# Nanobody designs against a Bacillaceae DDE transposase

The starting design is a 121-residue nanobody (VHH) modelled with all three CDRs against its target, an IS204/IS1001/IS1096/IS1165 transposase DDE domain-containing protein from Bacillaceae. The sequence used may be just one domain of that protein. Structures and outcomes here are computed, not measured: each effect rests on how a structure prediction model rates the interface.

Target: MPRVIAIDEFKGDADGKRFQLNVVDVENRRIIDILPDRKVETMEEYLKSCDTGKVEIVVMDLSRSFKQAIRKALGNPLIIADRFHFMRQVYWAFDEVRREVQKGLPKKDRIRMKRSKKLLWKSWIACSDNQKKKIQQLLEIDTRLKEAYDLKHALDMWFKESDEYSVAAGLEACLKKLKASTLDGFHRVAGTFKRWRQEILQSFMYPYNNGYIEGVNNTIKVLKRLSYGIKNFERMRKKILWQQEVKLVLK

Starting design: QVQLQESGGGLVQAGGSLRLSCAASRSTSRLINANWYRQPPGMQRELVATISFYGYIEYADSVKGRFTISRDRARNTVYLQMNSLKPEDTGVYYCNALVRRRGRPPLYRYWGQGTQVTVSS

In silico complex, binder last:
């Protein structure tokens, strides 16, 4: 096992299991292995079967059972939250509000709101002036949508602008705003971020490329489509690992 | 290159106190998350206490209420205050920490050489 690993689930739909786990060497950007399901026992047994004495840092999604398995199998590595996954919860909370507002609109306006999902998900600072005007018009439709957007923007700015020293104070400021909100989805985000405070803050101490981990999941999705949706786990695992080896050789 | 230096061990009577210190050998190396481990005579090394950079603290059940882990950020030092010591606390105490070195992006884990703690009855 390498010094820094990531454990991430993906939808592999193999051997009757909807989700599988990939185990990734973060620093060398390669898949170490694929596990047949997302069961805690599967991950714990795998990690105990490996030479893990060098593992110092683990990147993972927010799962108490996975954290416990990592502690049992590896001792006390630095556990960091997957930055892509914890921020996605903010966007899901926003989209929940957007869907609720959409349901309350006349039929004509529902189509406009549905078509605006992609625009409203885009980071404010990445929007053109024309896109910002369209967003502002949409936010006038319902005060809940405006509040949700402002919360999403506040967390997005905290995430993008924080460093390892400023992140703790910034998170506390964001949590205060989330607690003051009446929006149920954002209360759930606040609860999750409080529960996982250490792992979220620690993710700002170790720079890693989330793009590679997400690229792995996309590569697996493409591979399954090109292979008529492989359902046998061992065939899927071997094909994923083989395709990686071919890419490393061809560079 | 970077070494962790433990100090403060020694011989103490049961009920006594000791304060262990752990510091990096280089002033440019910041201690991040730190742990104290101990190895009792003839036994395996066990985790005693953990302190994270952001202030999260954990203790082994056997030392809760008697031991306190702390850090001084200005001195870049981690401490283990051990009170109400028992003969069962005898062993070699090791500092283990993730260290950030100036000019190097990744964190690395280092072990100290250990300091002997002996609690007599």
């Amino acid at each position: 096992m390498p010094r820094v690993i990531a454990i991430d689930e993906f939808k592999g739909d193999a051997d009757g299991k909807r989700f599988q786990l990939n185990v990734v060497d973060v620093e060398n950007r390669r898949i170490i292995d694929i596990l047949p399901d997302r069961k805690v026992e599967t991950m714990e047994e795998y990690l105990k079967s490996c030479d893990t004495g060098k593992v110092e840092i683990v990147v993972m999604d927010l799962s108490r059972s996975f954290k416990q398995a990592i502690r049992k199998a590896l001792g006390n590595p630095l556990i960091i939250a997957d930055r892509f996954h914890f921020m996605r919860q903010v966007y899901w909370a926003f989209d929940e509000v957007r869907r609720e507002v959409q349901k309350g609109l006349p039929k004509k306006d529902r189509i406009r709101m549905k078509r605006s999902k992609k625009l409203l998900w885009k980071s404010w600072i990445a929007c053109s002036d024309n896109q910002k005007k369209k967003i502002q018009q949409l936010l006038e439709i319902d005060t809940r949508l405006k509040e949700a957007y402002d919360l999403k923007h506040a967390l997005d700015m905290w995430f993008k602008e924080s460093d390892e020293y400023s992140v703790a104070a910034g998170l506390e400021a964001c949590l205060k705003k989330l607690k003051a909100s009446t929006l149920d989805g954002f209360h759930r985000v606040a609860g999750t971020f409080k529960r996982w405070r250490q792992e979220i803050l620690q993710s700002f101490m170790y720079p890693y490329n989330n793009g590679y981990i997400e690229g792995v999941n996309n590569t697996i999705k493409v591979l399954k489509r090109l292979s008529y949706g492989i359902k046998n786990f061992e065939r899927m695992r071997k094909k994923i690992l083989w395709q990686q080896e071919v890419k490393l050789v061809l560079k | 290159q970077v070494q962790l230096q433990e100090s403060g061990g020694g011989l103490v009577q049961a009920g006594g106190s000791l304060r262990l210190s752990c510091a990096a050998s280089r002033s440019t190396s910041r201690l991040i998350n730190a742990n104290w481990y101990r190895q009792p005579p003839g036994m395996q090394r066990e985790l005693v206490a953990t302190i994270s950079f952001y202030g999260y603290i954990e203790y082994a059940d056997s030392v809760k209420g008697r031991f306190t882990i702390s850090r001084d950020r200005a001195r870049n030092t981690v401490y283990l205050q051990m009170n109400s010591l028992k003969p069962e606390d005898t062993g070699v105490y090791y500092c283990n920490a993730l260290v950030r070195r100036r000019g190097r992006p990744p964190l690395y884990r280092y072990w100290g050489q250990g300091t002997q703690v002996t609690v007599s009855s």

Numbering is sequential along each chain, not by an antibody scheme. CDR2 lies against a helical patch of the target that includes V167, A168, Q198, L201, Q202 and M205, and CDR1 meets target Y165, N76, Q202 and M205. CDR3 stretches from target E164 to R3, E56 and L78.

Mutations are always in the nanobody. Each design is made from and compared with the reference, the best design so far.

## L98Y

In CDR3, L98 rests against target L78. Tyrosine here is predicted to improve binding, and this design becomes the reference. Y98 keeps that contact, reaches target E56, and hydrogen-bonds to the backbone of both. A ring tipped with a hydroxyl probably suits a spot where a hydrophobic side chain lies beside available backbone groups.

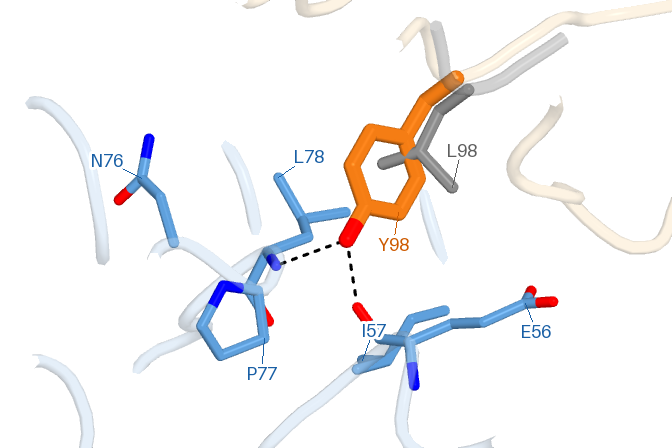
L98Y near target E56, I57 and L78, with the old side chain gray, the new one orange and target residues blue. Only one of the repeated predictions is pictured each time, with dashes for its possible hydrogen bonds; the text counts only contacts that most of the models share.

## Y98V and Y108N

This design changes two CDR3 tyrosines: Y98, bonded to the backbone of target E56 and L78, and Y108, which lies against target R3. It is expected to be a much weaker binder. The model cannot place it reliably, so its contacts are unknown. Valine lacks tyrosine's reach and hydroxyl, but this design alone cannot separate the two mutations.

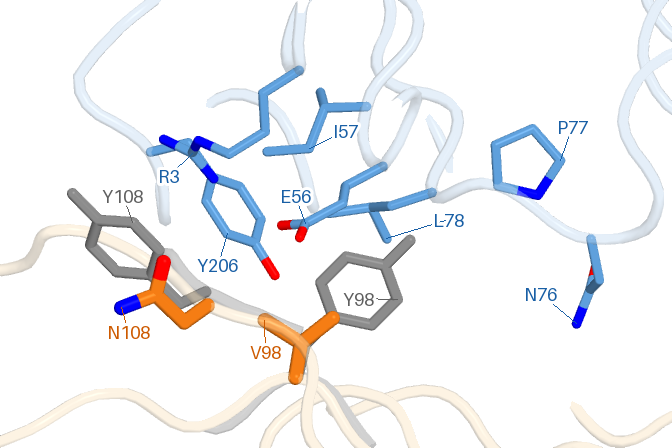
Y98V and Y108N with target R3, E56 and L78.

## L107V

CDR3 residue L107, whose backbone hydrogen-bonds to target R3, becomes valine. Predicted binding is essentially unchanged, and the reference stays. V107 keeps that bond, adds a backbone bond to target Y208 and touches target Y206, yet these contacts bring no evident benefit here.

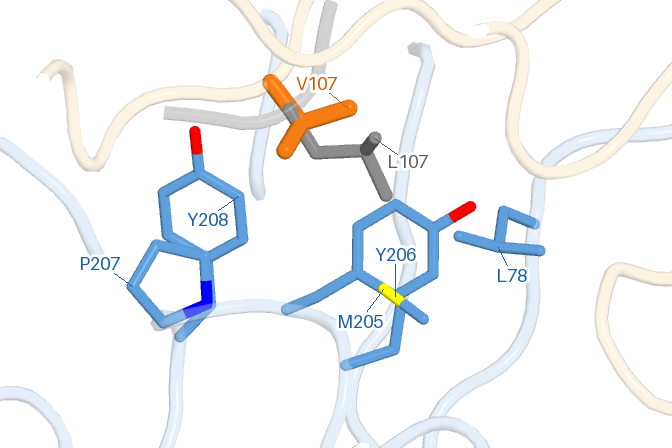
L107V beside target Y206, P207 and Y208.

## Y56D

Y56 in CDR2 leans on target Q198. Aspartate in its place is predicted to weaken binding. D56 still touches Q198 and forms a salt bridge with target R197, but nanobody S52 loses its bond to Q198 and Y54 its contact with target Q202. The charge pair apparently does not make up for the lost ring and looser CDR2 fit.

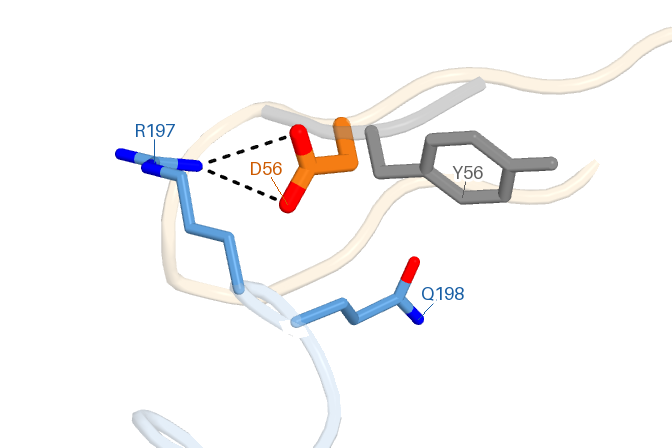
Y56D with target R197 and Q198.

## R100W

CDR3's R100 forms a salt bridge with target E164 and hydrogen-bonds to the backbone of target M205. The tryptophan variant is expected to be a weaker binder. W100 only rests against E164, and nanobody Y54 loses its bond to the backbone of target L201. A neutral ring is probably a poor substitute for a flexible, positive side chain beside this acidic residue.

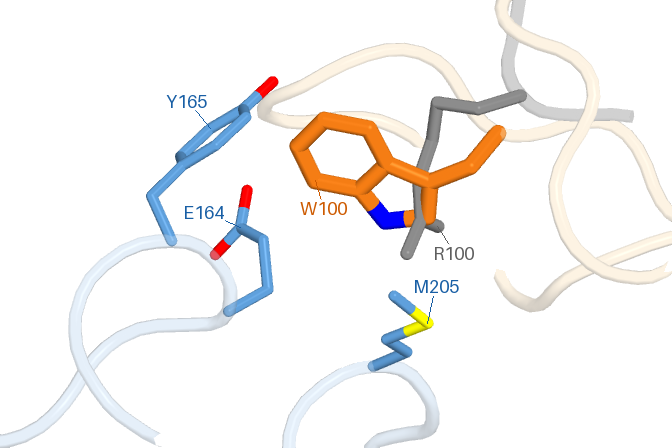
R100W with target E164, Y165 and M205.

## R100Y and Y108H

Here tyrosine replaces R100, the partner of target E164 and M205, while histidine replaces Y108 beside target R3. Together they are predicted to impair binding severely. Y100 hydrogen-bonds to E164 but has neither the salt bridge nor the M205 bond, and H108 still touches R3. Losing the arginine plausibly contributes, though each mutation's share is unknown.

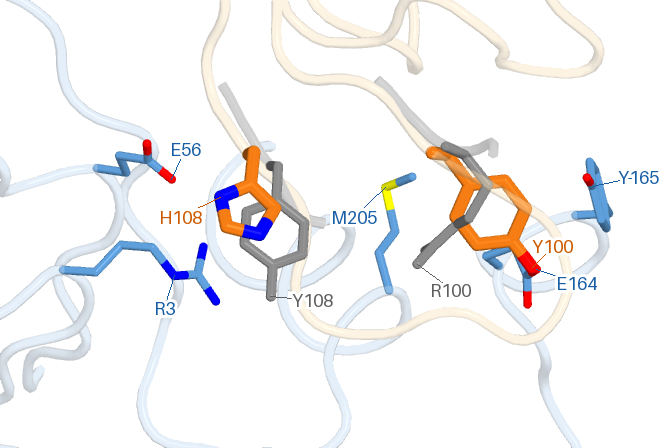
R100Y and Y108H with target R3, E164 and M205.

## S52N

S52 in CDR2 hydrogen-bonds to target Q198. Changing it to asparagine is predicted to weaken binding. N52 keeps the bond, but contacts shift elsewhere: nanobody N33 and Y98 gain some, while N35 loses target N76 and Y54 loses target Q202. The larger side chain may nudge the nanobody out of its fit.

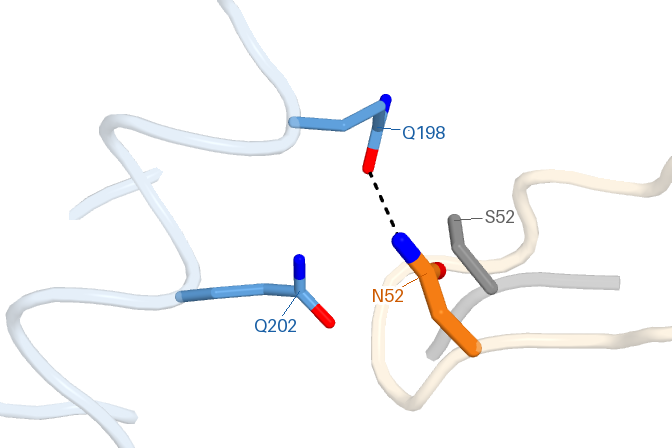
S52N with target Q198 and Q202.

## Y54L

This design puts leucine at CDR2's Y54, which nestles among target V167, A168, L201, Q202 and M205 and hydrogen-bonds to the backbone of target E164 and L201. The mutation is predicted to impair binding sharply. No dependable pose emerges, suggesting that hydrophobicity alone cannot replace the ring and its hydroxyl.

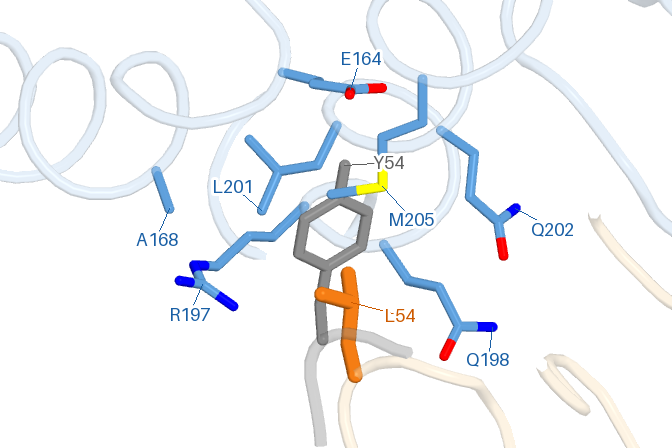
Y54L with target E164, A168, L201 and M205.

## Y54D

Aspartate now takes the place of Y54 in the helical patch around target L201. The result is expected to be a far weaker binder. D54 pairs with target R197 but makes none of the tyrosine's contacts, and nanobody I32 and F53 change partners. A short, charged side chain probably cannot fill this largely nonpolar site.

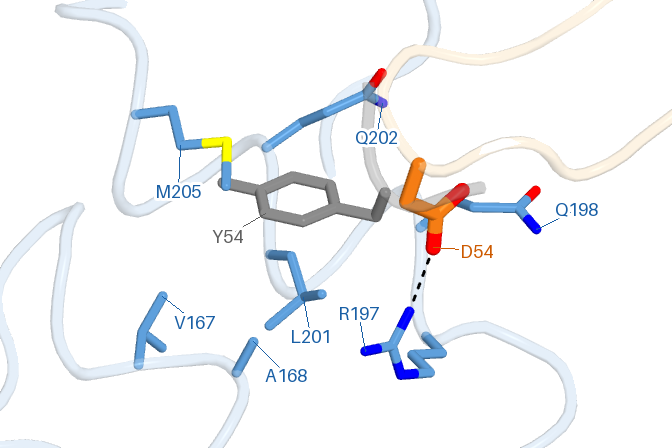
Y54D with target R197, L201 and M205.

## R30I

In CDR1, R30 lies along target Y165 and hydrogen-bonds to it. Isoleucine is predicted to weaken binding. I30 only grazes Y165, and despite gains at nanobody N33 and Y98, both N35 and Y54 lose contacts. Arginine's length and polar tip seem to help secure this edge of the interface.

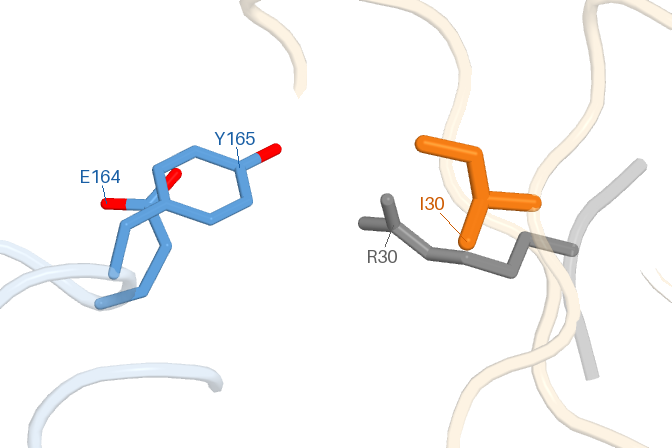
R30I with target E164 and Y165.

## S52E

Glutamate replaces S52, the hydrogen-bond partner of target Q198. This is predicted to impair binding greatly, and the model settles on no reliable arrangement. Taken with S52N, it suggests a position with little spare room, where a charge may add to the cost.

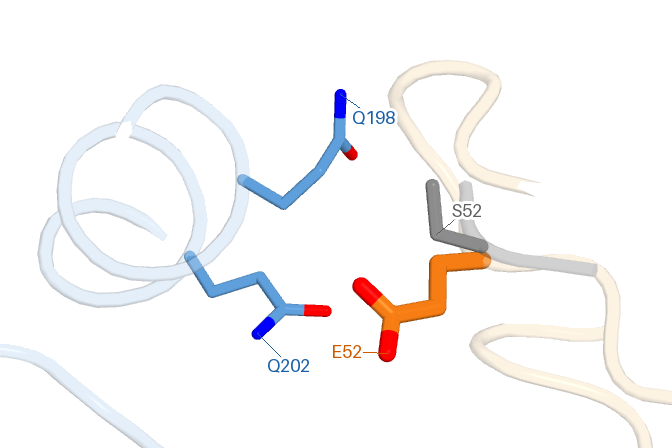
S52E with target Q198 and Q202.

## Y54D and Y108G

This design removes both the Y54 ring from the target's helical patch and the Y108 side chain from beside target R3. It is expected to be a much weaker binder, and its placement is uncertain. Y54D alone already carries a large predicted penalty, so the glycine's effect cannot be judged.

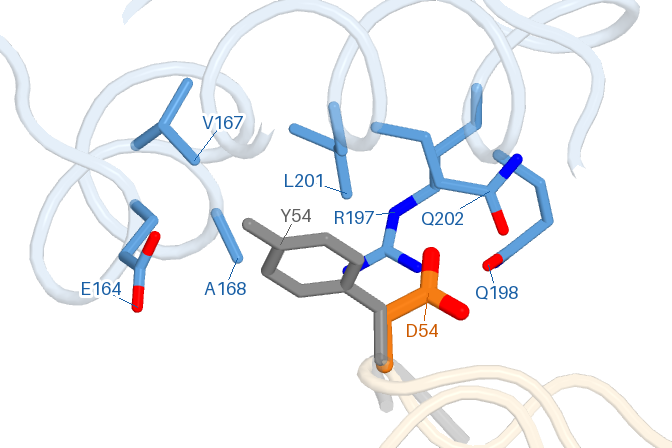
Y54D, overlaid on the reference's pose, with target V167, A168, R197 and L201.

## P105R and R109M

Both mutations fall in CDR3. P105 has no consistent target contact, while R109 bonds to the backbone of target V55, lies against target E56, and bonds to E56 through its own backbone. The pair is predicted to strengthen binding, and both enter the reference.

R105 reaches target P207. M109 gives up the V55 bond but keeps the E56 contacts, which evidently need no positive charge. The gain could come from the new contact or from a loop freed of its proline, but neither mutation is tested alone.

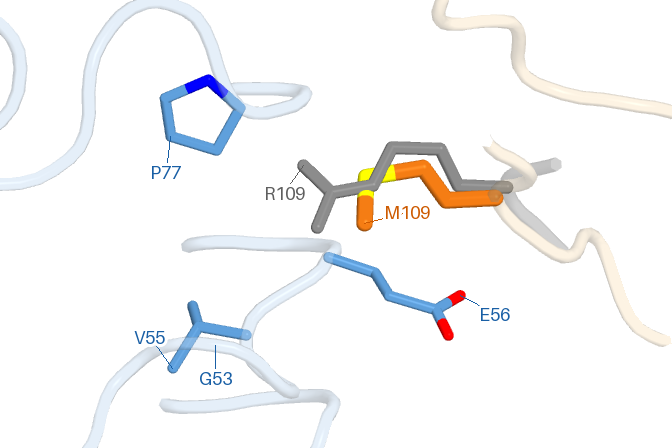
R109M with target V55, E56 and P77.

## Y54I

Isoleucine is substituted for Y54, which sits among target V167, A168, L201 and M205. This is predicted to weaken binding substantially. I54 touches only target Q198, and nanobody I32 and F53 lose contacts, although N33 and L107 gain some. Like leucine and aspartate, isoleucine probably lacks the shape and reach to both fill the site and bond to its backbone.

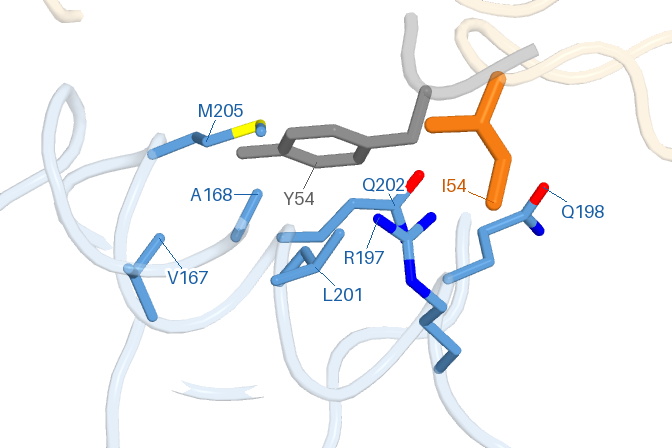
Y54I with target Q198, L201 and M205.

## Y108N

Y108, against target R3, becomes asparagine with no accompanying mutation. No appreciable change in binding is predicted, and the tyrosine stays. N108 merely brushes target R3 and E56, so the ring seems dispensable. This points to Y98V as the likelier cause of the loss in the earlier Y98V and Y108N design, although the reference has since changed.

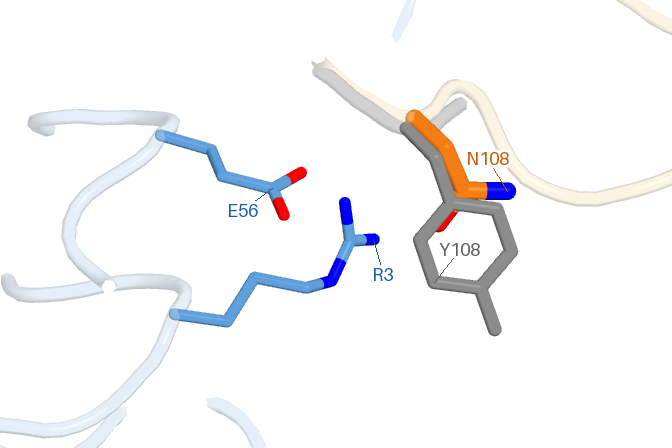
Y108N with target R3 and E56.

## L107V with R105 and M109 present

L107, still backbone-bonded to target R3, again becomes valine. In this setting the mutation is predicted to improve binding, and it is carried forward. As before, V107 adds a backbone bond to target Y208 and touches target Y206. Now nanobody I32 and N33 also gain contacts with Y206, while N35, Y37 and L47 let go of target N76. The smaller side chain may let the altered CDR3 settle closer to the Y206 loop, so its value seems to depend on its neighbours.

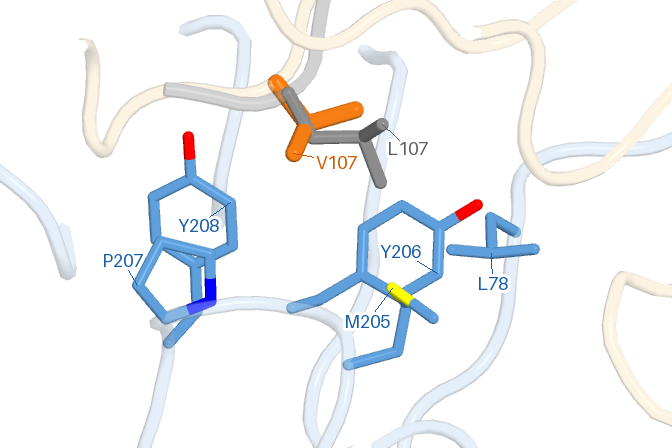
L107V beside target M205, Y206 and Y208.

## The final design

The best design overall carries L98Y, P105R, L107V and R109M, all in CDR3. It is expected to be a much stronger binder than the starting design, and its interface is modelled with confidence.

Final design: QVQLQESGGGLVQAGGSLRLSCAASRSTSRLINANWYRQPPGMQRELVATISFYGYIEYADSVKGRFTISRDRARNTVYLQMNSLKPEDTGVYYCNAYVRRRGRRPVYMYWGQGTQVTVSS

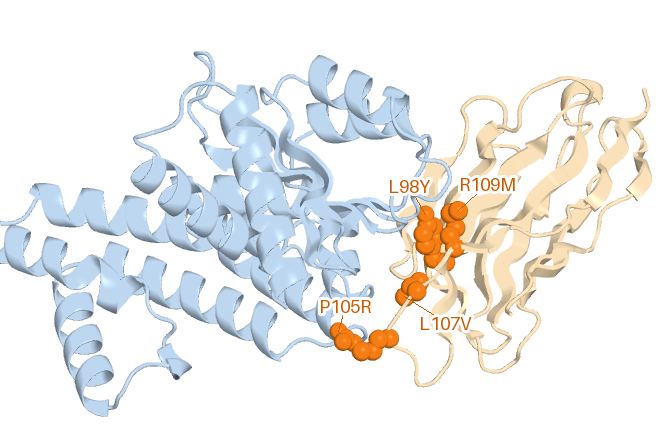
The final complex, with the target pale blue, the nanobody pale orange and the side chains that differ from the start as orange spheres.

## What this target wants

The predictions favor tyrosines at nanobody positions 54 and 98, each combining hydrophobic contact with hydrogen bonds to the target's backbone. Y54 occupies the helical patch around target L201 and M205, and Y98 lies by target E56 and L78. They also favor arginine at 100 for target E164, arginine at 30 for target Y165, and a small serine at 52 with a tyrosine at 56 for target Q198.

The far end of CDR3 is more adaptable. Position 108 tolerates asparagine, and valine at 107 is favored once R105 and M109 are present.

The changes to avoid are aliphatic or acidic replacements for Y54, larger side chains at 52 and aromatic ones at 100. Trading a CDR2 tyrosine for a salt bridge with target R197 is predicted to weaken binding at both positions tried.